A phenylalanine on a strand of the target, a bacterial NRDE family protein, presented its ring between a leucine-rich helix and a polar patch bearing arginines. A nanobody was modelled against this site. Structures and binding effects alike were computed, not measured.

Target sequence: MCLISLNWRAHARYELVLVANRDEFHHRPTAAADWWADAPDVFGGRDLSQGGGWLAVSRQRRLAAVTNVRRMVQPDANAPSRGALVADFMRSTQSAAEFAKRLRGRADAYAGFNLLLYDGESLLYTTNHDGFHSERLTPGIHAVSNASLDTPWPKLVRLRDRMSSWTEQAQTDDAALFAALADDQIADDAALPDTGVGLELERLLSPAFIRGPQYGTRACSVIALSTDGTLQFSERRFGPGGSALGETRESFSTILRS

Starting nanobody, numbered sequentially rather than by an antibody scheme: QVQLQESGGGLVQAGDSLRLSCTTSGSTSNILAMGWFRQAPGEEREFGASIFFDGDTWYADSVKGRFTISRDNAKNTVYLQMNSLKAEDTAVYYCAADKLTSVDTGEFYKYWGQGTQVTVSS

Folding the sequences together gives this model.
């Protein structure tokens, strides 16, 4: 997962709206979003190499999403998969706060991550970047890419502004959200982050939608949890140069909390 | 240009472990991925494992759970830890790099090492 924006309790019709882009090498095998064979109440994409995920939801009204922190730093040689954090939360019954508390003692073993956890009551942001910390998100518009929460990379600002406009206009159509995720504008060099990967790679990675021949946006996802507990999950898939490869739409009722 | 040199190959018994190393030199900026490939006698070169610029990893099904790829940027070195070796793991192992270039060729893993022999005997 490389870019997320979300509307947390700031839309009259939705508890949560989350939009996300997954960028990856085109030759890396990834399953389309589906129900998990080993956790049949969990829906999302799977990393076929390690069995983890990057964005998942459940019938129990849970959600987890992870982004990697972009730095040229060596993690521990035996570092666990960051996608396993998504799977571990989605399989558990722990609150987001309990999960984050237990993660604190183990977080240094992982490469840099940002983790969003929804347990049906709270939406929590947890990171090991610049020291482990966790915070309950306040109602509003948030975004995260491959740095800390709300770090104003060009693609993050543009996507967050589009989410804000969508919310202010009280929209419910996901077409505008997918259009925001399809933004392929490369940032000016002066606006690029410096994460140590080099200028040409910073340019390639600068838009919300990446169209590289070797590496690019593989999935655009829109999740909408209505206040009545109905969840919609839409995923559009892409290949080299941004060629369309298909779409999955899923809708289901979740457990309502009183 | 990036240059790659493998080491750590040799003869081992089935069930043993072995660690391969790949040292990089020259320009290491704009590396998208580093990978290990292998070629058994009479076979085509096949993918084993890769590590991406952001630290994510990917493994072929034939080695998943037994092989681990890792990187030490201070030493400019990528490792392949191979556990529970089998006779079918016998191959020449190549280190490769996929680097962003100014010319879009569509090639994956443009830069290659010379290879190191791994032989697993019964």
């Amino acid at each position: 997962m490389c870019l997320i924006s979300l509307n947390w309790r700031a839309h009259a019709r939705y508890e949560l709206v989350l939009v996300a882009n997954r960028d990856e090498f085109h030759h890396r095998p990834t399953a389309a979003a589906d129900w998990w064979a080993d956790a049949p109440d969990v829906f999302g994409g799977r990393d076929l190499s390690q069995g983890g995920g990057w964005l998942a939801v459940s019938r129990q009204r849970r959600l987890a999403a992870v982004t990697n922190v972009r730095r040229m730093v060596q993690p521990d040689a035996n570092a666990p998969s960051r996608g396993a954090l998504v799977a571990d939360f989605m399989r558990s019954t722990q609150s987001a706060a309990e999960f984050a508390k237990r993660l604190r003692g183990r977080a240094d073993a992982y490469a840099g991550f940002n983790l969003l956890l929804y347990d049906g009551e709270s939406l929590l942001y947890t990171t090991n970047h610049d020291g482990f910390h966790s915070e309950r998100l306040t109602p509003g518009i948030h975004a995260v890419s491959n740095a800390s929460l709300d770090t104003p990379w060009p693609k993050l600002v543009r996507l967050r502004d589009r989410m804000s406009s969508w919310t202010e206009q009280a929209q419910t159509d996901d077409a505008a959200l997918f259009a925001a995720l399809a933004d392929d504008q490369i940032a000016d060099d002066a606006a690029l982050p410096d994460t140590g990967v080099g200028l040409e790679l910073e340019r390639l990675l600068s838009p919300a939608f990446i169209r590289g021949p070797q590496y690019g946006t593989r999935a655009c996802s829109v999740i909408a949890l209505s206040t009545d507990g109905t969840l919609q999950f839409s995923e559009r898939r892409f290949g080299p140069g941004g060629s369309a490869l298909g779409e999955t739409r899923e809708s289901f009722s979740t457990i309502l909390r009183s | 240009q990036v240059q790659l040199q493998e080491s750590g190959g040799g003869l081992v018994q089935a069930g043993d472990s072995l660690r391969l190393s790949c040292t990089t030199s020259g320009s290491t900026s704009n590396i998208l991925a580093m990978g290990w490939f292998r070629q058994a006698p009479g076979e085509e070169r096949e993918f084993g494992a890769s590590i991406f610029f952001d630290g994510d990893t990917w493994y072929a099904d034939s080695v998943k759970g037994r092989f681990t790829i890792s990187r030490d940027n201070a030493k400019n070195t990528v490792y392949l830890q191979m556990n529970s070796l089998k006779a079918e793991d016998t191959a020449v192992y190549y280190c490769a790099a996929d680097k962003l270039t100014s010319v879009d060729t569509g090639e994956f893993y443009k830069y290659w090492g010379q290879g190191t022999q791994v032989t697993v005997s019964s």

At the start, the binder's Leu32, Ala33 and Phe52 lay against that ring, target Phe25. The binder's Phe53 and Leu100 met the leucine-rich helix, while its Asp54 and Asp56 engaged the polar patch. Each design was made from the current lead and compared with it.

## Design 1: Asp56Ser

Asp56Ser, in CDR2, gave a predicted loss. The aspartate had formed salt bridges with target Arg28 and Arg82 and a hydrogen bond with Asn68, despite sitting near the target's acidic Glu24. The serine variant could not be placed reliably. A short, neutral side chain probably could not replace the charge pairing, and the starting nanobody remained the lead.

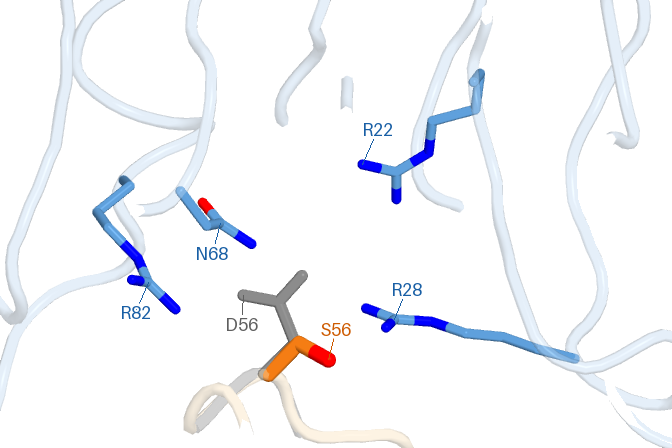
Asp56Ser overlaid on the earlier pose near target Arg28, Asn68 and Arg82, with the old side chain gray, the new one orange and target residues blue. Only one of the repeated predictions is pictured each time, with dashes for its possible hydrogen bonds; some don't hold up in repeat predictions, and the text doesn't count them.

## Design 2: Trp58Tyr

The calculation disfavored Trp58Tyr. This CDR2 tryptophan had rested on the target's loop residues His27, Arg28, Pro29 and Ser49. Tyrosine offers a smaller ring and may have covered that surface less well, but no dependable pose emerged to show it. The mutation was dropped.

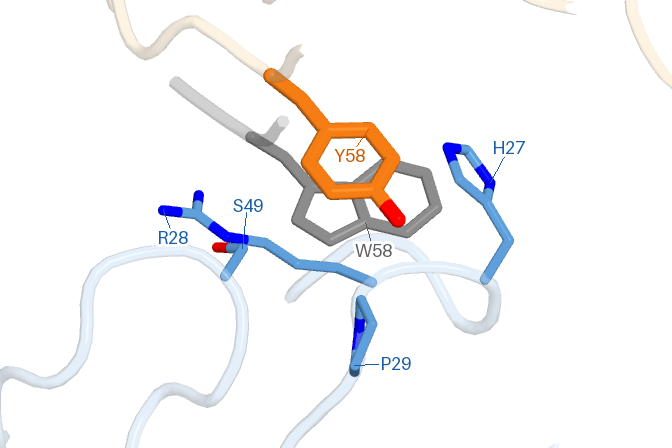
Trp58Tyr beside target His27, Arg28, Pro29 and Ser49.

## Design 3: Lys110Gln

Lys110Gln, in CDR3, ranked higher and became the current lead. The lysine had made no consistent contact, and the glutamine only grazed target Gln214. Elsewhere, binder Leu32 exchanged target Phe25 for Tyr215, binder Ala33 lost Phe25 as Asp98 gained it, and the backbone of binder Lys99 hydrogen-bonded to target Gln214. The benefit was therefore probably indirect, through the way the loops settled.

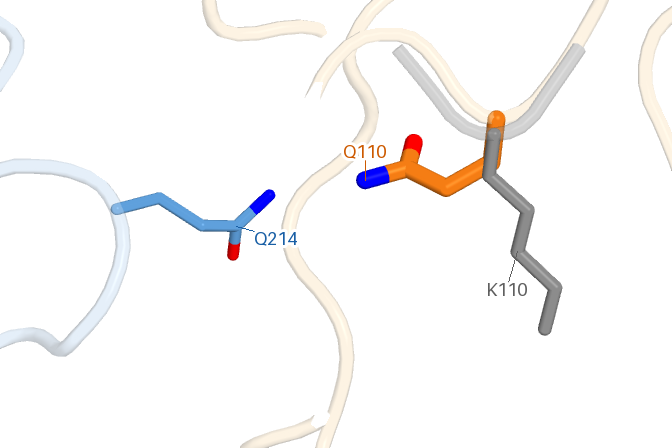
Lys110Gln near target Gln214.

## Design 4: Phe108Leu

With Phe108Leu, the nanobody was predicted to bind more weakly. The CDR3 ring had spanned target Phe25, His26, His27 and Gln214, whereas leucine reached only His27. Binder Leu32 moved back from target Tyr215 to Phe25, and binder Thr57 lost its hydrogen bonds to target Gln50. Reduced coverage plausibly cost something in this setting, and the lead was unchanged.

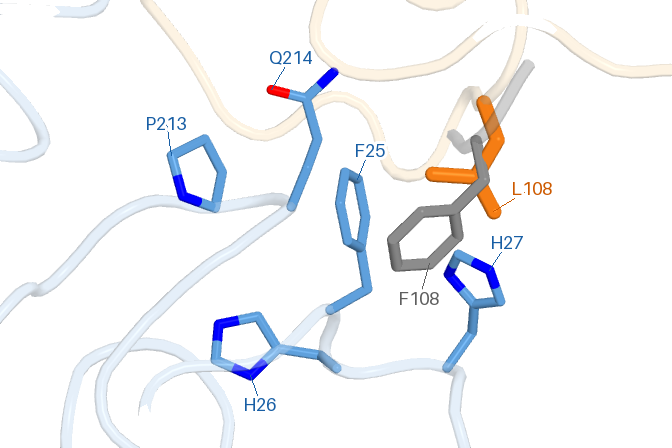
Phe108Leu with target Phe25, His26, His27 and Gln214.

## Design 5: Trp58Glu, Asp98Ser, Thr101Ser, Phe108Leu

Together, Trp58Glu, Asp98Ser, Thr101Ser and Phe108Leu produced a predicted gain, and all were carried forward. In CDR2, Glu58 replaced the tryptophan's broad packing with a hydrogen bond to target His27. In CDR3, Ser98 gave up the aspartate's contacts with target Phe25 and Gln214. Ser101 brushed target Pro213 and Gln214 without the threonine's backbone hydrogen bond, and Leu108 now lay against target Phe25 and Gln214.

The binder's Leu32 and Phe53 also picked up target Phe25, while its Phe52 moved from target Arg28 to His27. Repacking around Phe25 may have helped, but no single mutation could be credited. Leu108, disfavored alone, was at least tolerated in this company.

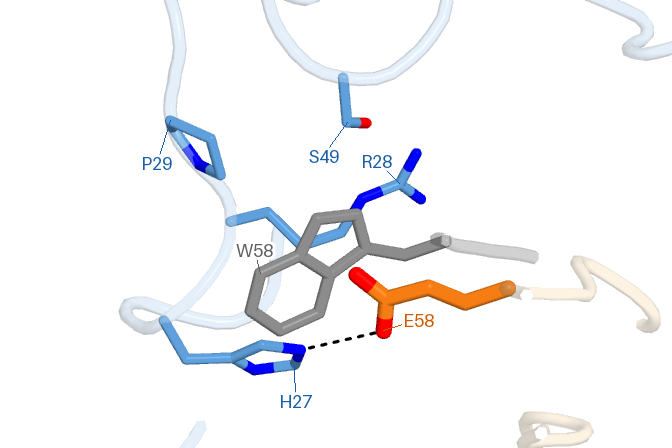
Trp58Glu beside target His27, Arg28, Pro29 and Ser49.

## Design 6: Leu32Phe

Leu32Phe brought a large predicted loss and was discarded. The CDR1 leucine had fitted among target Phe25, Leu201 and Gln214, and the variant yielded no trustworthy pose. Both side chains are hydrophobic, so the likely difficulty was fitting a longer, rigid ring into that space.

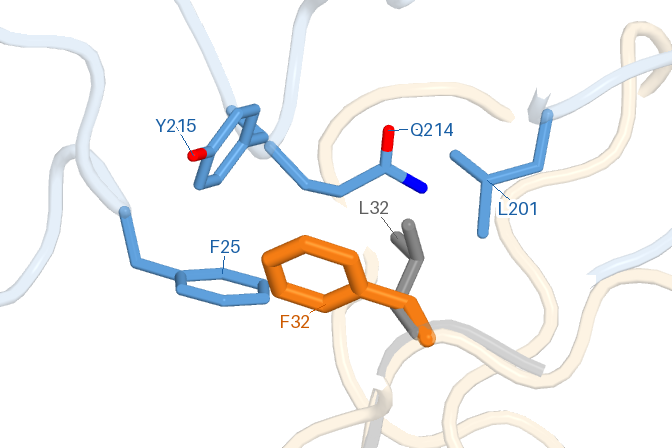
Leu32Phe overlaid on the earlier pose among target Phe25, Leu201, Gln214 and Tyr215.

## Design 7: Asp54Glu, Glu58Ala, Leu100Gln, Ser101Glu

The combination of Asp54Glu, Glu58Ala, Leu100Gln and Ser101Glu was far inferior by the score. It lengthened the aspartate bonded to target Asn68 and removed the carboxylate bonded to target His27. It also put a polar amide where leucine had met target Glu200, Leu201 and Leu204, and added a charge near target Gln214. The complex was too uncertain to separate these effects, and none of the mutations was kept.

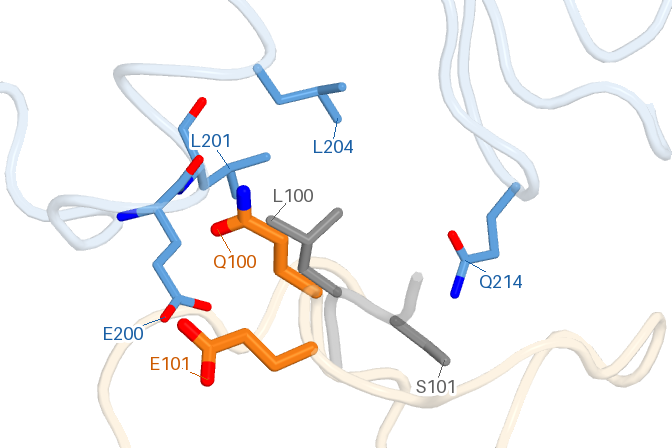
Leu100Gln and Ser101Glu overlaid on the earlier pose near target Glu200, Leu201, Leu204 and Gln214.

## Design 8: Ser101Arg

Ser101Arg ranked far lower than the current lead. The serine had made only glancing contact with target Pro213 and Gln214, so there was little packing to lose. Although no firm pose was obtained, a long, charged side chain may simply have lacked room here. Serine was retained.

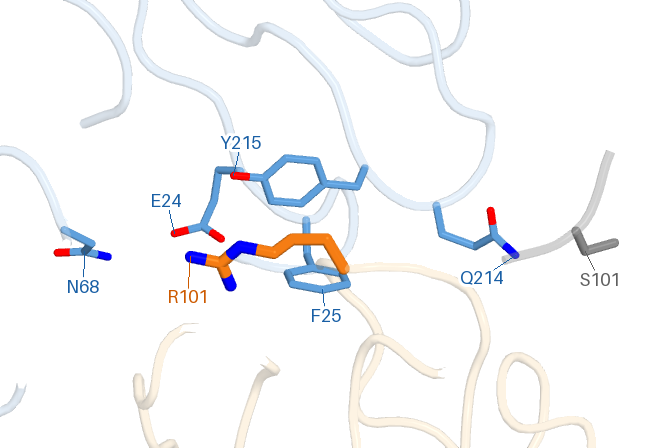
Ser101Arg overlaid on the earlier pose with target Glu24, Phe25, Gln214 and Tyr215.

## Design 9: Ser29Arg, Phe53Asp, Asp56Ser, Asp104Glu

The calculation strongly disfavored Ser29Arg, Phe53Asp, Asp56Ser and Asp104Glu as a set, and the lead stood. Binder Phe53 had been surrounded by target Phe25, Arg70, Val197, Leu201, Leu205 and Tyr215, a mostly hydrophobic setting ill suited to a carboxylate. The salt bridges of binder Asp56 were removed as well. Binder Ser29 had only skimmed target Val197 and Gly198, and binder Asp104 had leaned on target Pro213. The CDR2 changes seemed the likelier causes, but the variant's placement was unresolved.

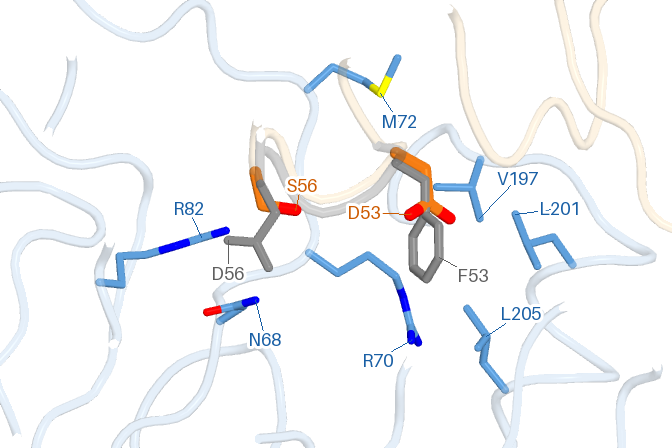
Phe53Asp and Asp56Ser overlaid on the earlier pose near target Asn68, Arg82, Val197, Leu201 and Leu205.

## Design 10: Leu32Val, Phe53Thr, Ser102Gly, Leu108Pro

A large predicted loss followed Leu32Val, Phe53Thr, Ser102Gly and Leu108Pro. Binder positions 32, 53 and 108 had all touched target Phe25, and each was given a smaller side chain. Glycine added flexibility where binder Ser102 had just reached target Pro213. Thinning the hydrophobic center was a plausible cause, though no credible pose supported it. The set was abandoned.

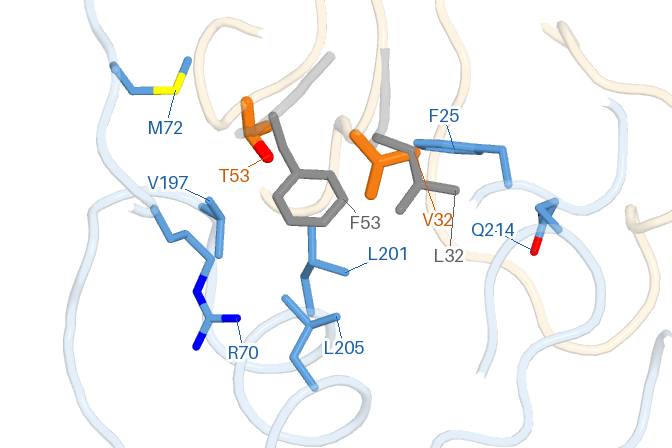
Phe53Thr and Leu32Val overlaid on the earlier pose among target Phe25, Val197, Leu201 and Leu205.

## Design 11: Ile51Leu, Phe53His, Leu100Ser, Ser102Asn

With Ile51Leu, Phe53His, Leu100Ser and Ser102Asn, binding was predicted to be much weaker, so the lead was kept. The nanobody shifted, and its Leu51 found target Met72 where isoleucine had had no steady partner. Binder His53, however, retained only target Leu201 from the phenylalanine's surroundings. Binder Ser100 scarcely touched the helix, and Asn102 made no lasting contact. More polar side chains at 53 and 100 probably loosened the hold on the target's leucines.

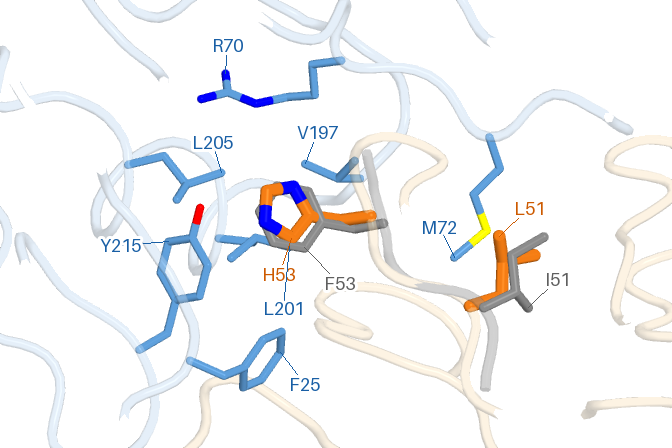
Phe53His and Ile51Leu with target Phe25, Met72, Leu201, Leu205 and Tyr215.

## Design 12: Phe53Trp

On its own, Phe53Trp was far inferior by the score and was not adopted. The original ring had nestled against target Val197, Leu201, Leu205 and Tyr215, while the tryptophan variant had no well-defined pose. Aromatic character alone was evidently insufficient, which suggested a pocket closely matched to phenylalanine.

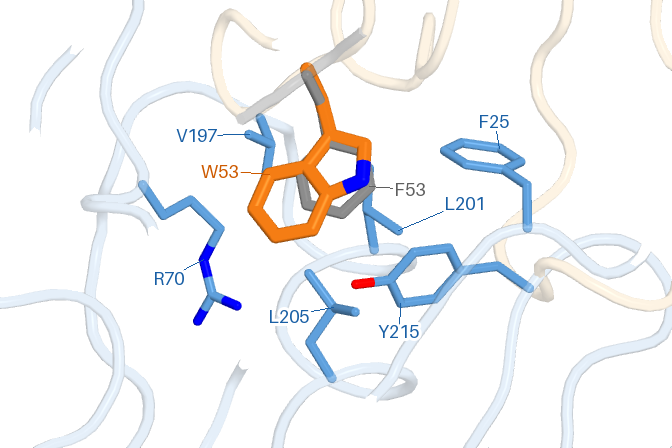
Phe53Trp overlaid on the earlier pose among target Phe25, Val197, Leu201, Leu205 and Tyr215.

## Design 13: Leu100Phe

Leu100Phe ranked much lower, leaving the lead in place. The ring kept target Leu204 and reached Gly212 but lost Glu200 and Leu201. In CDR1, binder Asn30 gained a hydrogen bond to target Glu200, yet lost those to the backbone of Val197 and Glu200, along with its packing on Gly198. The extra bulk may have disturbed this neighboring anchor.

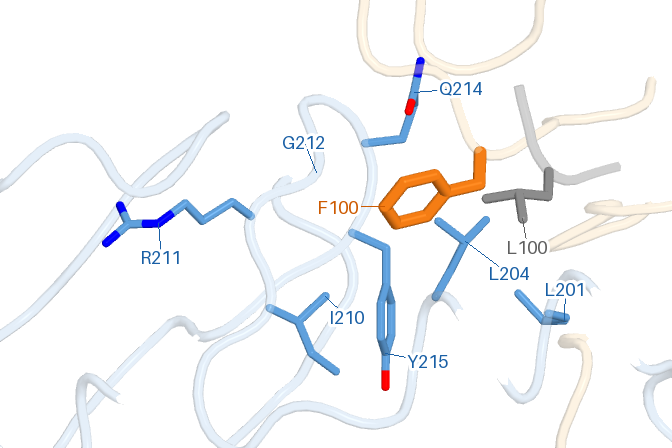
Leu100Phe near target Leu201, Leu204 and Gly212.

## Design 14: Asn30His, Phe53Trp, Asp56Tyr, Lys99Thr

Asn30His, Phe53Trp, Asp56Tyr and Lys99Thr together gave a large predicted loss and were set aside. Histidine replaced the amide that had bonded to the target backbone at Glu200 and Leu201, and tyrosine removed the charge paired with target Arg28 and Arg82. Binder Lys99 had bonded to target Gln214 through its backbone. No pose could be assigned with confidence, and because Phe53Trp had already ranked far lower alone, the other mutations could not be judged.

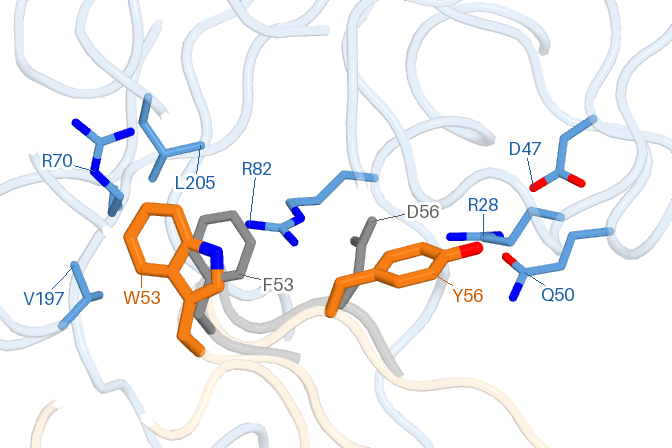
Phe53Trp and Asp56Tyr overlaid on the earlier pose near target Arg28, Arg82, Val197 and Leu205.

## Design 15: Asp54Tyr, Glu58Tyr, Leu100Asn, Asp104Tyr

The design carrying Asp54Tyr, Glu58Tyr, Leu100Asn and Asp104Tyr was heavily disfavored by the calculation. Bulky rings replaced the acids that had met target Asn68, His27 and Pro213, and a polar residue replaced the leucine on the target helix. Crowding and lost hydrogen bonds were both possible, but the uncertain structure could not distinguish them. The lead did not change.

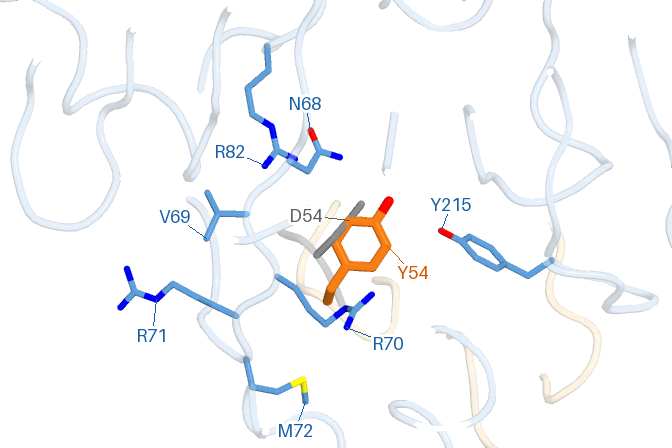
Asp54Tyr near target Asn68, Arg70 and Arg82.

## Design 16: Leu100Pro

Leu100Pro was predicted to bind more tightly and became the current lead. Proline kept only target Leu204 from the leucine's contacts. Binder Asn30 gained a hydrogen bond to the backbone of target Leu199, while binder Asp56 lost its salt bridge with target Arg28. A compact, nonpolar ring may have stiffened CDR3 while leaving Asn30 undisturbed, in contrast to the larger phenylalanine.

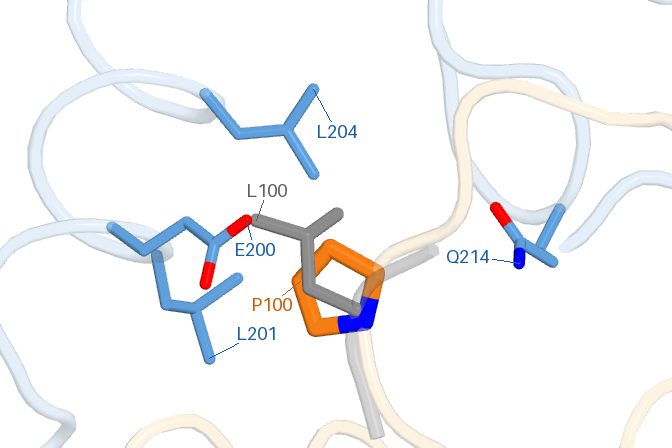
Leu100Pro beside target Glu200, Leu201 and Leu204.

## Design 17: Phe52Asp

Phe52Asp, in CDR2, was superior by the score and was kept. The phenylalanine had touched target Phe25 and His27. Aspartate retained Phe25 but brought a like charge close to target Glu24. Binder Leu32 regained target Tyr215, and framework Lys64 hydrogen-bonded to the backbone of target Ser49. Meanwhile, binder Phe53 lost target Phe25, and binder Glu58 lost a salt bridge with target Arg28. These contacts did not clearly explain the gain.

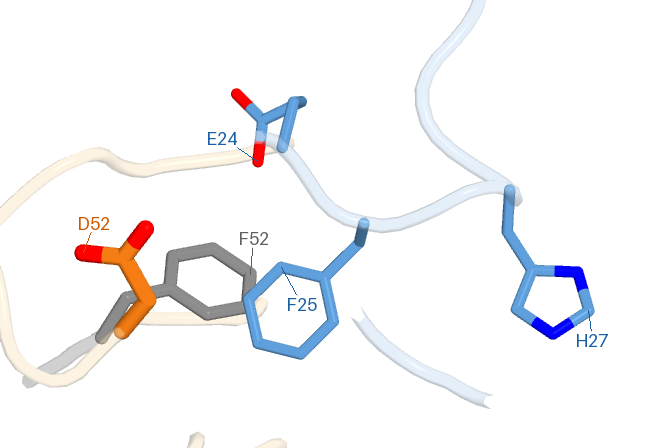
Phe52Asp with target Glu24, Phe25 and His27.

## The resulting nanobody

Design 17 was the best overall, ranking far higher than the start, with a confidently predicted interface. It carried Phe52Asp, Trp58Glu, Asp98Ser, Leu100Pro, Thr101Ser, Phe108Leu and Lys110Gln.

Final sequence: QVQLQESGGGLVQAGDSLRLSCTTSGSTSNILAMGWFRQAPGEEREFGASIDFDGDTEYADSVKGRFTISRDNAKNTVYLQMNSLKAEDTAVYYCAASKPSSVDTGELYQYWGQGTQVTVSS

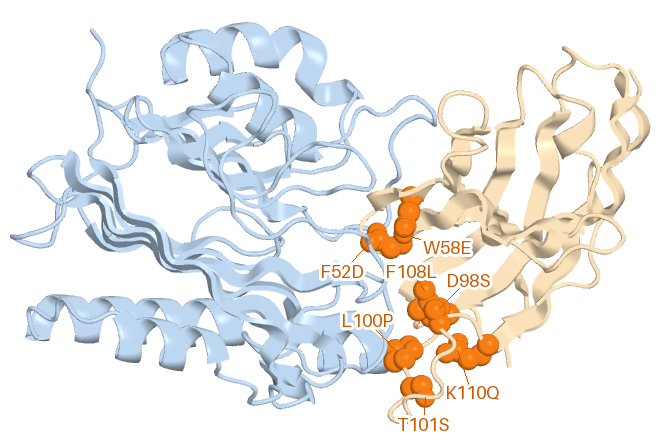
The final complex, with the target pale blue, the binder pale orange and side chains that differ from the start as orange spheres.

## What the target wants from a binder

The predictions favored a closely fitted hydrophobic center. Binder Phe53 filled the space by target Val197, Leu201, Leu205 and Tyr215, and binder Leu32 sat between target Phe25 and Leu201. Enlarging either was strongly disfavored, as were all combinations that made them smaller or more polar. At binder position 100, facing target Leu204, compact proline ranked above leucine, and leucine far above phenylalanine.

Around that center, the preferred designs kept binder Asn30 bonded to the target backbone at the start of the helix, Asp54 against target Asn68, and Asp56 paired with target Arg82. Of these, only Asp56 was tested alone. CDR3 met target Gln214 through backbone hydrogen bonds from Lys99 and Ser101, and a small side chain appeared to suit position 101.

Large aromatics at binder positions 52, 58 and 108 proved dispensable, although the last two were replaced favorably only within a combination. Overall, the predictions argued against added bulk at binder positions 32, 53, 100 and 101, against polar side chains facing the target's leucines, and against removing the charge at binder position 56.